A leucine on a loop marks this binding site, lying beside a helical surface that mixes hydrophobic and charged side chains. The target is an ArsR family transcriptional regulator from Halobacteria, and the binder is a helical miniprotein of 94 residues. All structures and effects on binding described here are a prediction model's estimates, plausible but never measured.

Target: MSASDAEAVNDDPSIDRWERVRDLPPSAKLVAKVLEYEETLSQSELAEETLLPPRTVRYALTRLEEADAVESRFSFTDARKRLYTLAL

Starting binder: SNPMEQKAADAFDKLLKILSKIKPEEGASIMIAILDQVMNTLDEIEAVLGVDYSEYSNKLKSIKKKSLKGEIDDEELKEQAVKTLKEIIKKLRQ

This is the structural model for those sequences.
């Protein structure tokens, strides 16, 4: 085994989904929790729902994407609008 | 109440729903992040409107401090946070 099996966590059924975000900043955890409840939101909607500054939401989403905890797509109704969904 | 207070109450009501769904074992840090945003918003309302929410801000600070010191567990943190946030929403909507 290499130094850590944590990188294969998505294929290991024994690992808690939320453990991938456990070490992220509290802002990222809050964004992820909001997405669990609301399902799919834009960056501006996340700022409204979390009361976080827009820059903090953007940083949180970057961290969540790096951890494979969220995914994004462009909206069918507004191609300029990115929508985020929990991928845990 | 002022439109700013009503808007805050609506946002806090959404956070209350999220807070109520958080299981204590999911961690204190999410709940503390919610408390921090509530306190920041109350500070902004006080600054803009000149109203006094210090009773609630101090209560939230106390709950956060007790949790960080381990004086209350995560279940009690959630219980006190939910109760206090409900009181704040009621006050904002008066």
């Amino acid at each position: 085994m290499s130094a850590s099996d944590a990188e294969a966590v998505n294929d290991d059924p024994s690992i808690d989904r939320w453990e991938r975000v456990r070490d992220l900043p509290p802002s990222a955890k809050l964004v992820a929790k909001v997405l669990e409840y609301e399902e799919t939101l834009s960056q501006s909607e996340l700022a409204e729902e979390t009361l976080l500054p827009p820059r903090t939401v953007r940083y949180a989403l970057t961290r969540l994407e790096e951890a494979d905890a969220v995914e994004s797509r462009f909206s069918f109704t507004d191609a300029r609008k990115r929508l985020y969904t929990l991928a845990l | 109440s002022n439109p700013m207070e009503q808007k805050a109450a609506d946002a806090f009501d959404k956070l209350l729903k999220i807070l109520s769904k958080i299981k204590p074992e999911e961690g204190a840090s999410i709940m503390i992040a919610i408390l921090d945003q509530v306190m920041n918003t109350l500070d902004e309302i006080e600054a803009v409107l000149g109203v006094d929410y210090s009773e609630y801000s101090n209560k939230l600070k106390s709950i956060k401090k007790k949790s960080l010191k381990g004086e209350i567990d995560d279940e009690e943190l959630k219980e006190q946070a939910v109760k206090t946030l409900k009181e704040i929403i009621k006050k904002l909507r008066q």

Below, numbered positions belong to the binder, while names such as L51, the loop leucine, denote target residues.

## Round 1: positions 17 and 41

The substitutions are K to F at position 17, which has no steady target contact, and T to F at position 41, which grazes L51. The calculation disfavors the pair. The ring at 41 rests against L51, but positions 15 and 37 lose that leucine, perhaps crowded out. The starting design stays.

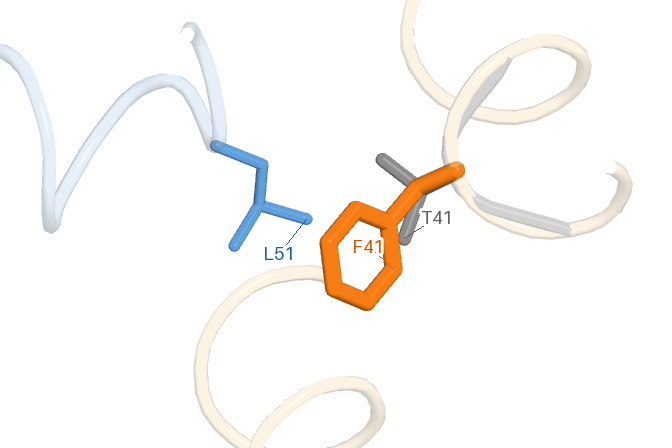
T to F at position 41 beside L51, with the old side chain in gray, the new one in orange and the target in blue. The close-ups each come from a single predicted structure, whose polar contacts are dashed; the text goes by what most predictions agree on, which may be fewer bonds.

## Round 2: positions 28 and 37

A to P at position 28, which makes no lasting contact, accompanies Q to T at position 37, where glutamine lies against L51 and L52. Binding is predicted to strengthen, and both are carried forward. Threonine hydrogen bonds to the backbone of T50 and L51, suggesting that a short polar side chain suits this loop. The proline stays clear of the target, though it may also contribute.

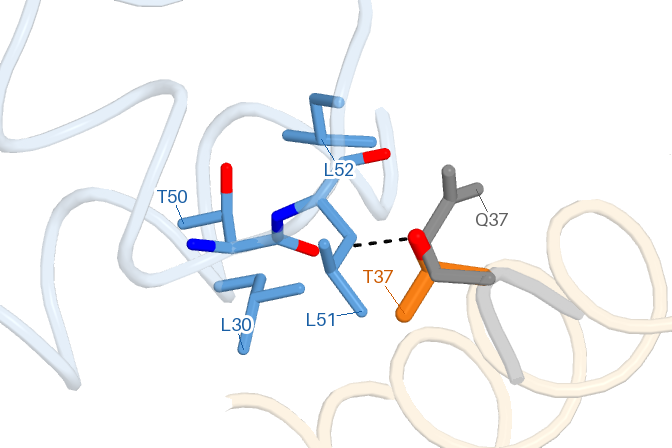
Q to T at position 37, with L30, T50, L51 and L52.

## Round 3: positions 11, 26 and 37

This round makes A to N at position 11, E to H at position 26 and T to F at position 37. The old residues respectively touch L51, form a salt bridge with K33 and hydrogen bond to the loop backbone. The set is strongly disfavored by the calculation, which finds no reliable binding arrangement. Giving up two polar anchors at once is a possible cause.

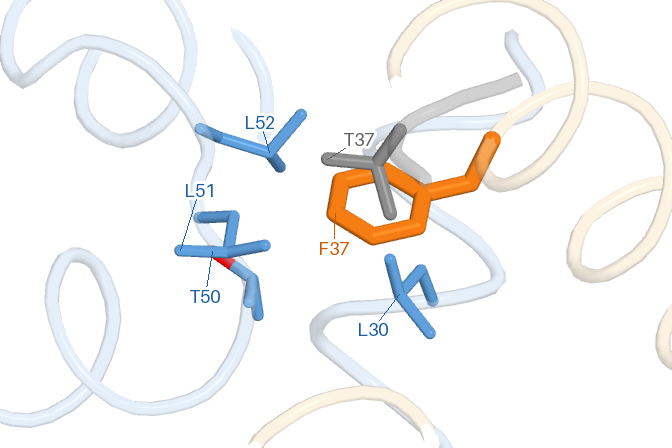
T to F at position 37, with L30, T50, L51 and L52.

## Round 4: positions 14, 25 and 33

K to M at position 14 replaces a lysine salt-bridged to E49, E to D at position 25 alters a loop residue without target contacts, and A to V at position 33 enlarges a side chain touching P26 and L30. Together they are predicted to boost binding, and all three join the best design so far.

Methionine lies along Y37 and E38, and valine meets P26. Positions 15 and 18 gain L30, and position 17 gains Y37. Broader nonpolar contact may outweigh the loss of the salt bridge and of hydrogen bonds from positions 29 and 37, although no single substitution can be credited.

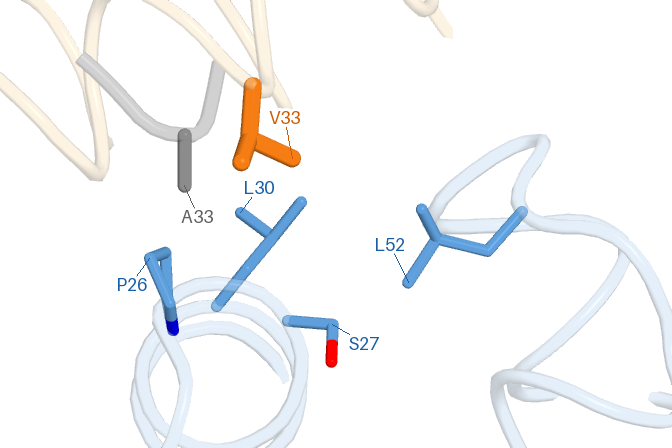
A to V at position 33, with P26, S27, L30 and L52.

## Round 5: positions 18, 29 and 41

I to W at position 18 changes a residue nestled among L30, K33, V34 and Y37. With it come S to L at position 29, next to P26, and T to Y at position 41, next to L51. Predicted binding weakens sharply. Tryptophan leaves L30 and K33 for E38 and E49, hydrogen bonding to the E49 backbone, while position 14 loses Y37 and E38. Leucine keeps P26, but tyrosine loses L51. The large rings seem to disturb a close fit.

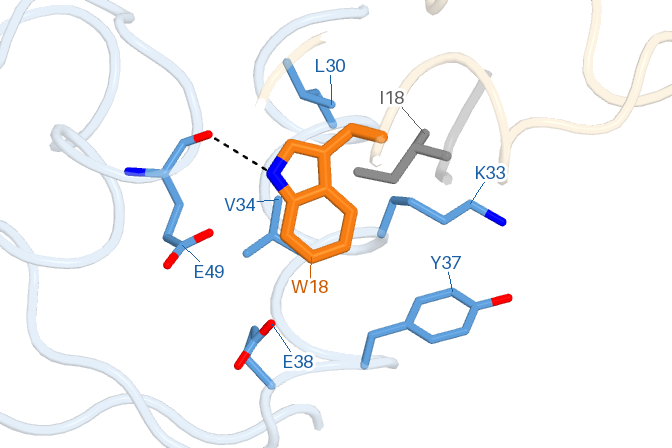
I to W at position 18, with L30, K33, V34, Y37, E38 and E49.

## Round 6: positions 11 and 15

A to Q at position 11 and L to R at position 15 replace residues touching L51 and L30, respectively. The pair is predicted to diminish binding greatly. Glutamine hydrogen bonds to the backbone of E48, and arginine to that of E49 and T50, yet positions 15 and 18 lose L30 and position 41 loses L51. The new bonds apparently cannot repay the lost hydrophobic contact.

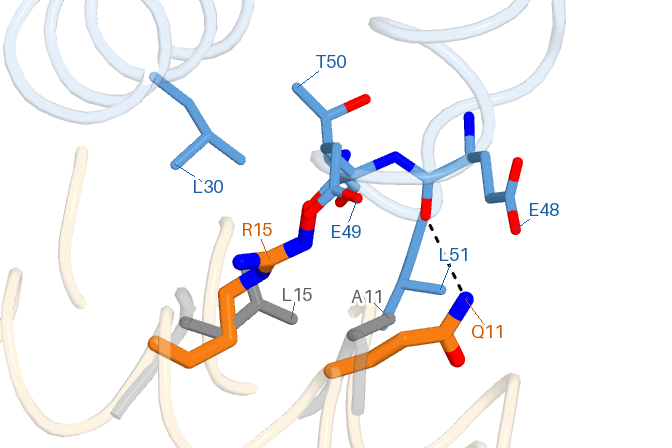
L to R at position 15 and A to Q at position 11, with L30 and E48 through L51.

## Round 7: positions 11 and 26

A to N at position 11, against L51, is now paired with E to R at position 26, the partner of K33. The calculation heavily disfavors this variant and cannot place it with confidence. Arginine would face a like charge, and asparagine may fit poorly beside the leucine.

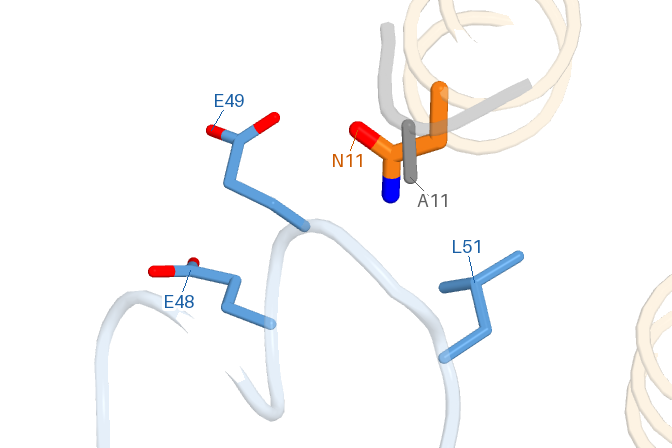
A to N at position 11, with E48, E49 and L51.

## Round 8: positions 29 and 34

S to N at position 29 alters a contact with P26, and I to R at position 34 alters one with L30. Much weaker binding is predicted, with no dependable structure for the complex. Placing a charge against L30 is a likely liability.

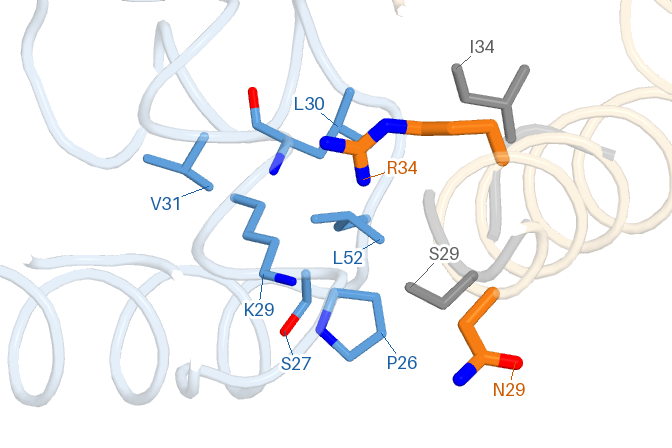
S to N at position 29 and I to R at position 34, overlaid on the earlier pose near P26, K29 and L30.

## Round 9: positions 17, 30 and 34

The substitutions are K to L at position 17, which touches Y37, I to L at position 30, which touches K29 and K33, and I to L at position 34, which touches L30. They are predicted to weaken binding severely. The leucines keep most of these partners, though position 30 trades K29 for L30. Elsewhere, position 15 loses L30, position 18 loses V34 and position 41 loses L51, so shape may matter as much as hydrophobicity.

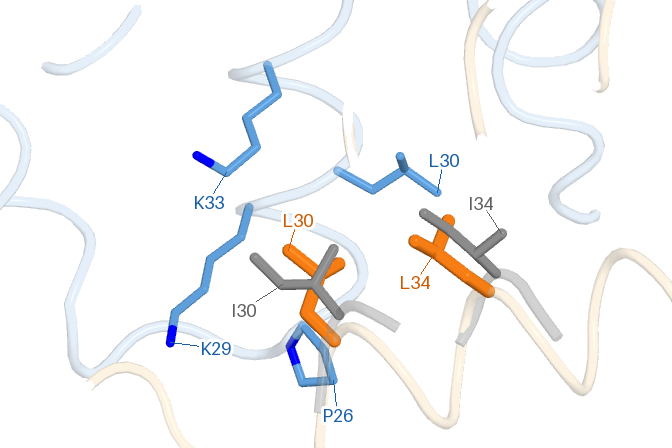
I to L at positions 30 and 34, with P26, K29, L30 and K33.

## Round 10: positions 14, 17 and 33

M to Q at position 14 and K to E at position 17 change two neighbors of Y37, the first also touching E38. V to K at position 33 changes a neighbor of P26. Predicted binding falls steeply, and the binder's placement becomes uncertain. Glutamate near the acidic E38 and lysine against proline could both be costly.

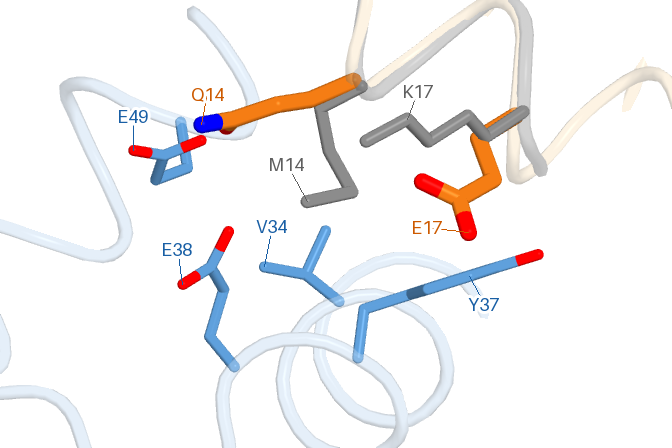
M to Q at position 14 and K to E at position 17, overlaid on the earlier pose near V34, Y37, E38 and E49.

## Round 11: positions 11 and 41

A to L at position 11 and T to S at position 41 both affect residues resting on L51. The result is strongly disfavored, and the calculation yields no trustworthy complex. Position 11 may lack room for anything beyond alanine, while serine lacks threonine's methyl group.

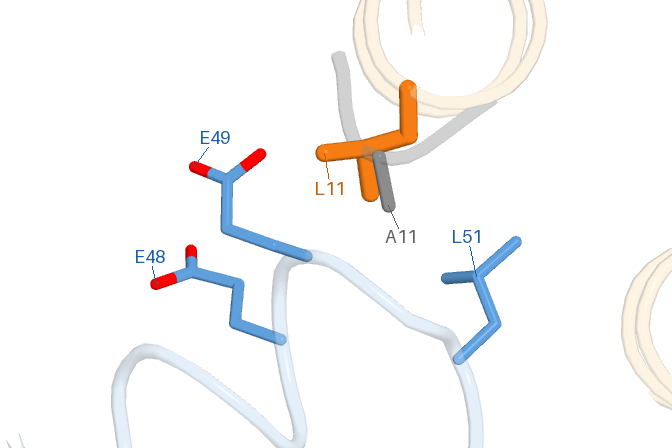
A to L at position 11, with E48, E49 and L51.

## Round 12: positions 14 and 29

M to E at position 14, beside Y37 and E38, comes with S to P at position 29, beside P26. These are predicted to diminish binding greatly, leaving the pose unresolved. Glutamate may be repelled by E38 and E49, and proline may distort the binder's second helix.

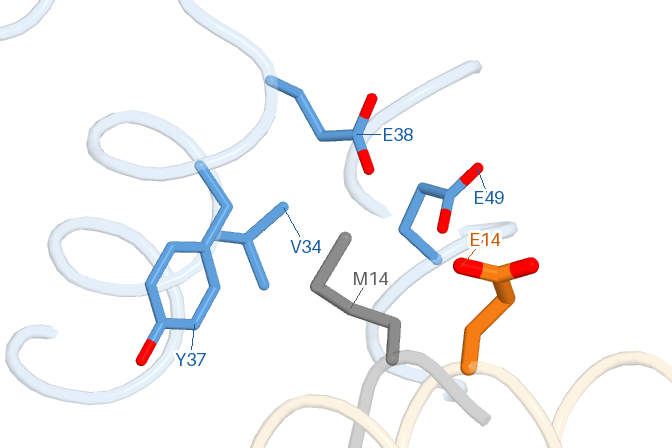
M to E at position 14, with V34, Y37, E38 and E49.

## Round 13: positions 87 and 92

E to A at position 87 and L to A at position 92 lie in the binder's fourth helix, where neither old residue engages the target. The calculation favors the pair, and both are carried forward. The alanines make no target contacts either, so the interface offers no direct explanation.

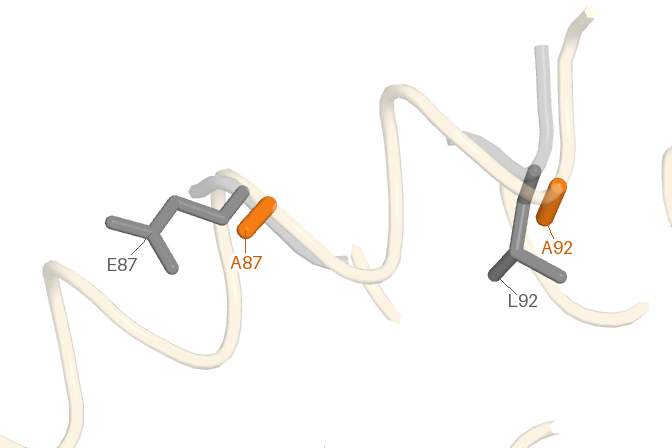
E to A at position 87 and L to A at position 92, with no target residue close enough to draw.

## Round 14: positions 15 and 37

L to W at position 15 enlarges a residue touching L30. T to F at position 37 replaces a threonine that, in the best design so far, touches L51 and again hydrogen bonds to the backbone of T50 and L51. A large loss of binding is predicted. Tryptophan reaches L30, V34, T50 and L52, and phenylalanine reaches L30 and L52. However, the hydrogen bonds vanish, and positions 12, 14 and 18 lose L51, E38 and L30, respectively. The added bulk probably displaces its neighbors.

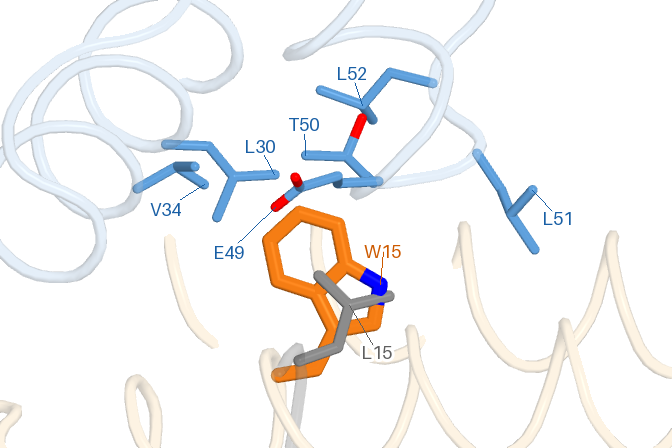
L to W at position 15, with L30, V34 and E49 through L52.

## Round 15: positions 7, 18 and 26

K to I at position 7, which only brushes E48, joins I to V at position 18, which contacts L30, K33 and V34, and E to R at position 26, which pairs with K33. The calculation strongly disfavors the combination and settles on no convincing pose. Valine may underfill its site, and arginine again reverses the charge facing K33.

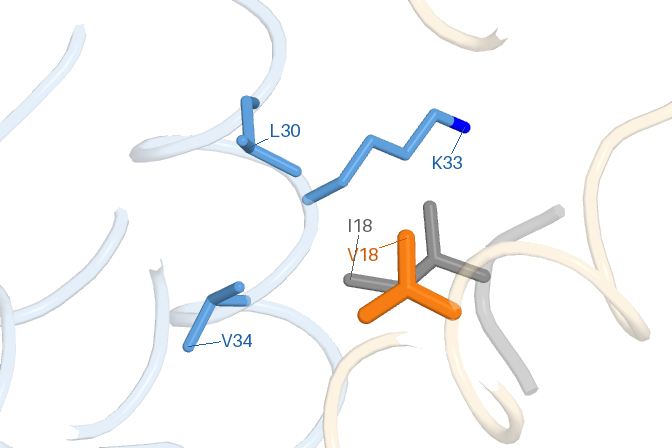
I to V at position 18, with L30, K33 and V34.

## Round 16: positions 14 and 29

M to Q at position 14, against Y37 and E38, is combined with S to E at position 29, against P26. Binding is predicted to weaken. Glutamine hydrogen bonds to E38 and touches E49, while glutamate keeps P26 and adds a salt bridge with K29. Positions 14 and 17 both lose Y37, however, suggesting that covering this ring is worth more than the new polar contacts.

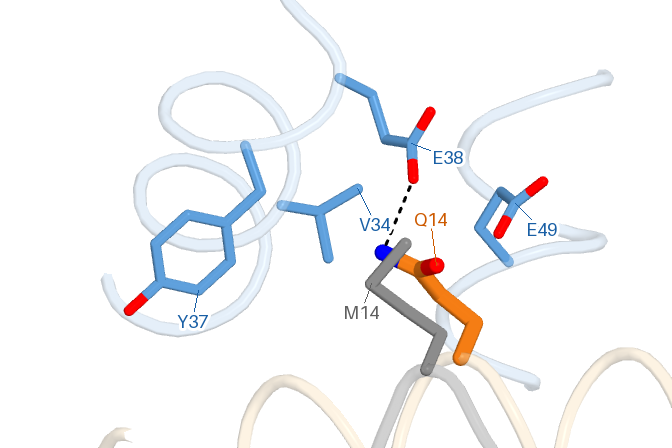
M to Q at position 14, with V34, Y37, E38 and E49.

## What the predictions favor

The best design overall comes from round 13 and combines the substitutions of rounds 2, 4 and 13. It is predicted to bind far better than the start, with a confidently modelled interface.

Final binder: SNPMEQKAADAFDMLLKILSKIKPDEGPSIMIVILDTVMNTLDEIEAVLGVDYSEYSNKLKSIKKKSLKGEIDDEELKEQAVKTLKAIIKKARQ

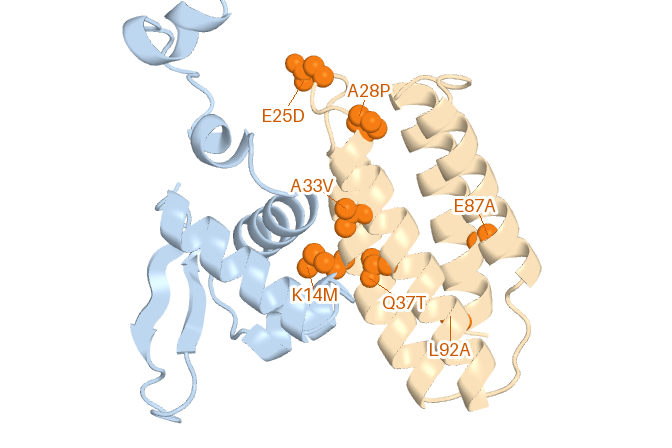
The final complex, with the target in pale blue, the binder in pale orange and side chains that differ from the start as orange spheres.

Because substitutions always come in groups, the preferences at individual positions are inferences. The predictions favor a snug hydrophobic core around the target's L30, made of leucine at position 15 and isoleucine at 18, 30 and 34. Around L51 they favor alanine at 11, phenylalanine at 12 and threonine at 37 and 41, with position 37 also hydrogen bonding to the loop backbone. Methionine at 14 and lysine at 17 cover Y37, serine at 29 and valine at 33 meet P26, and glutamate at 26 pairs with K33.

The calculation argues against added aromatic bulk at positions 15, 18, 37 and 41, larger residues at 11, charges facing L30, and loss of the acid at 26. New hydrogen bonds and salt bridges appear to be a poor exchange when they come at the cost of nonpolar contact with L30, Y37 or L51.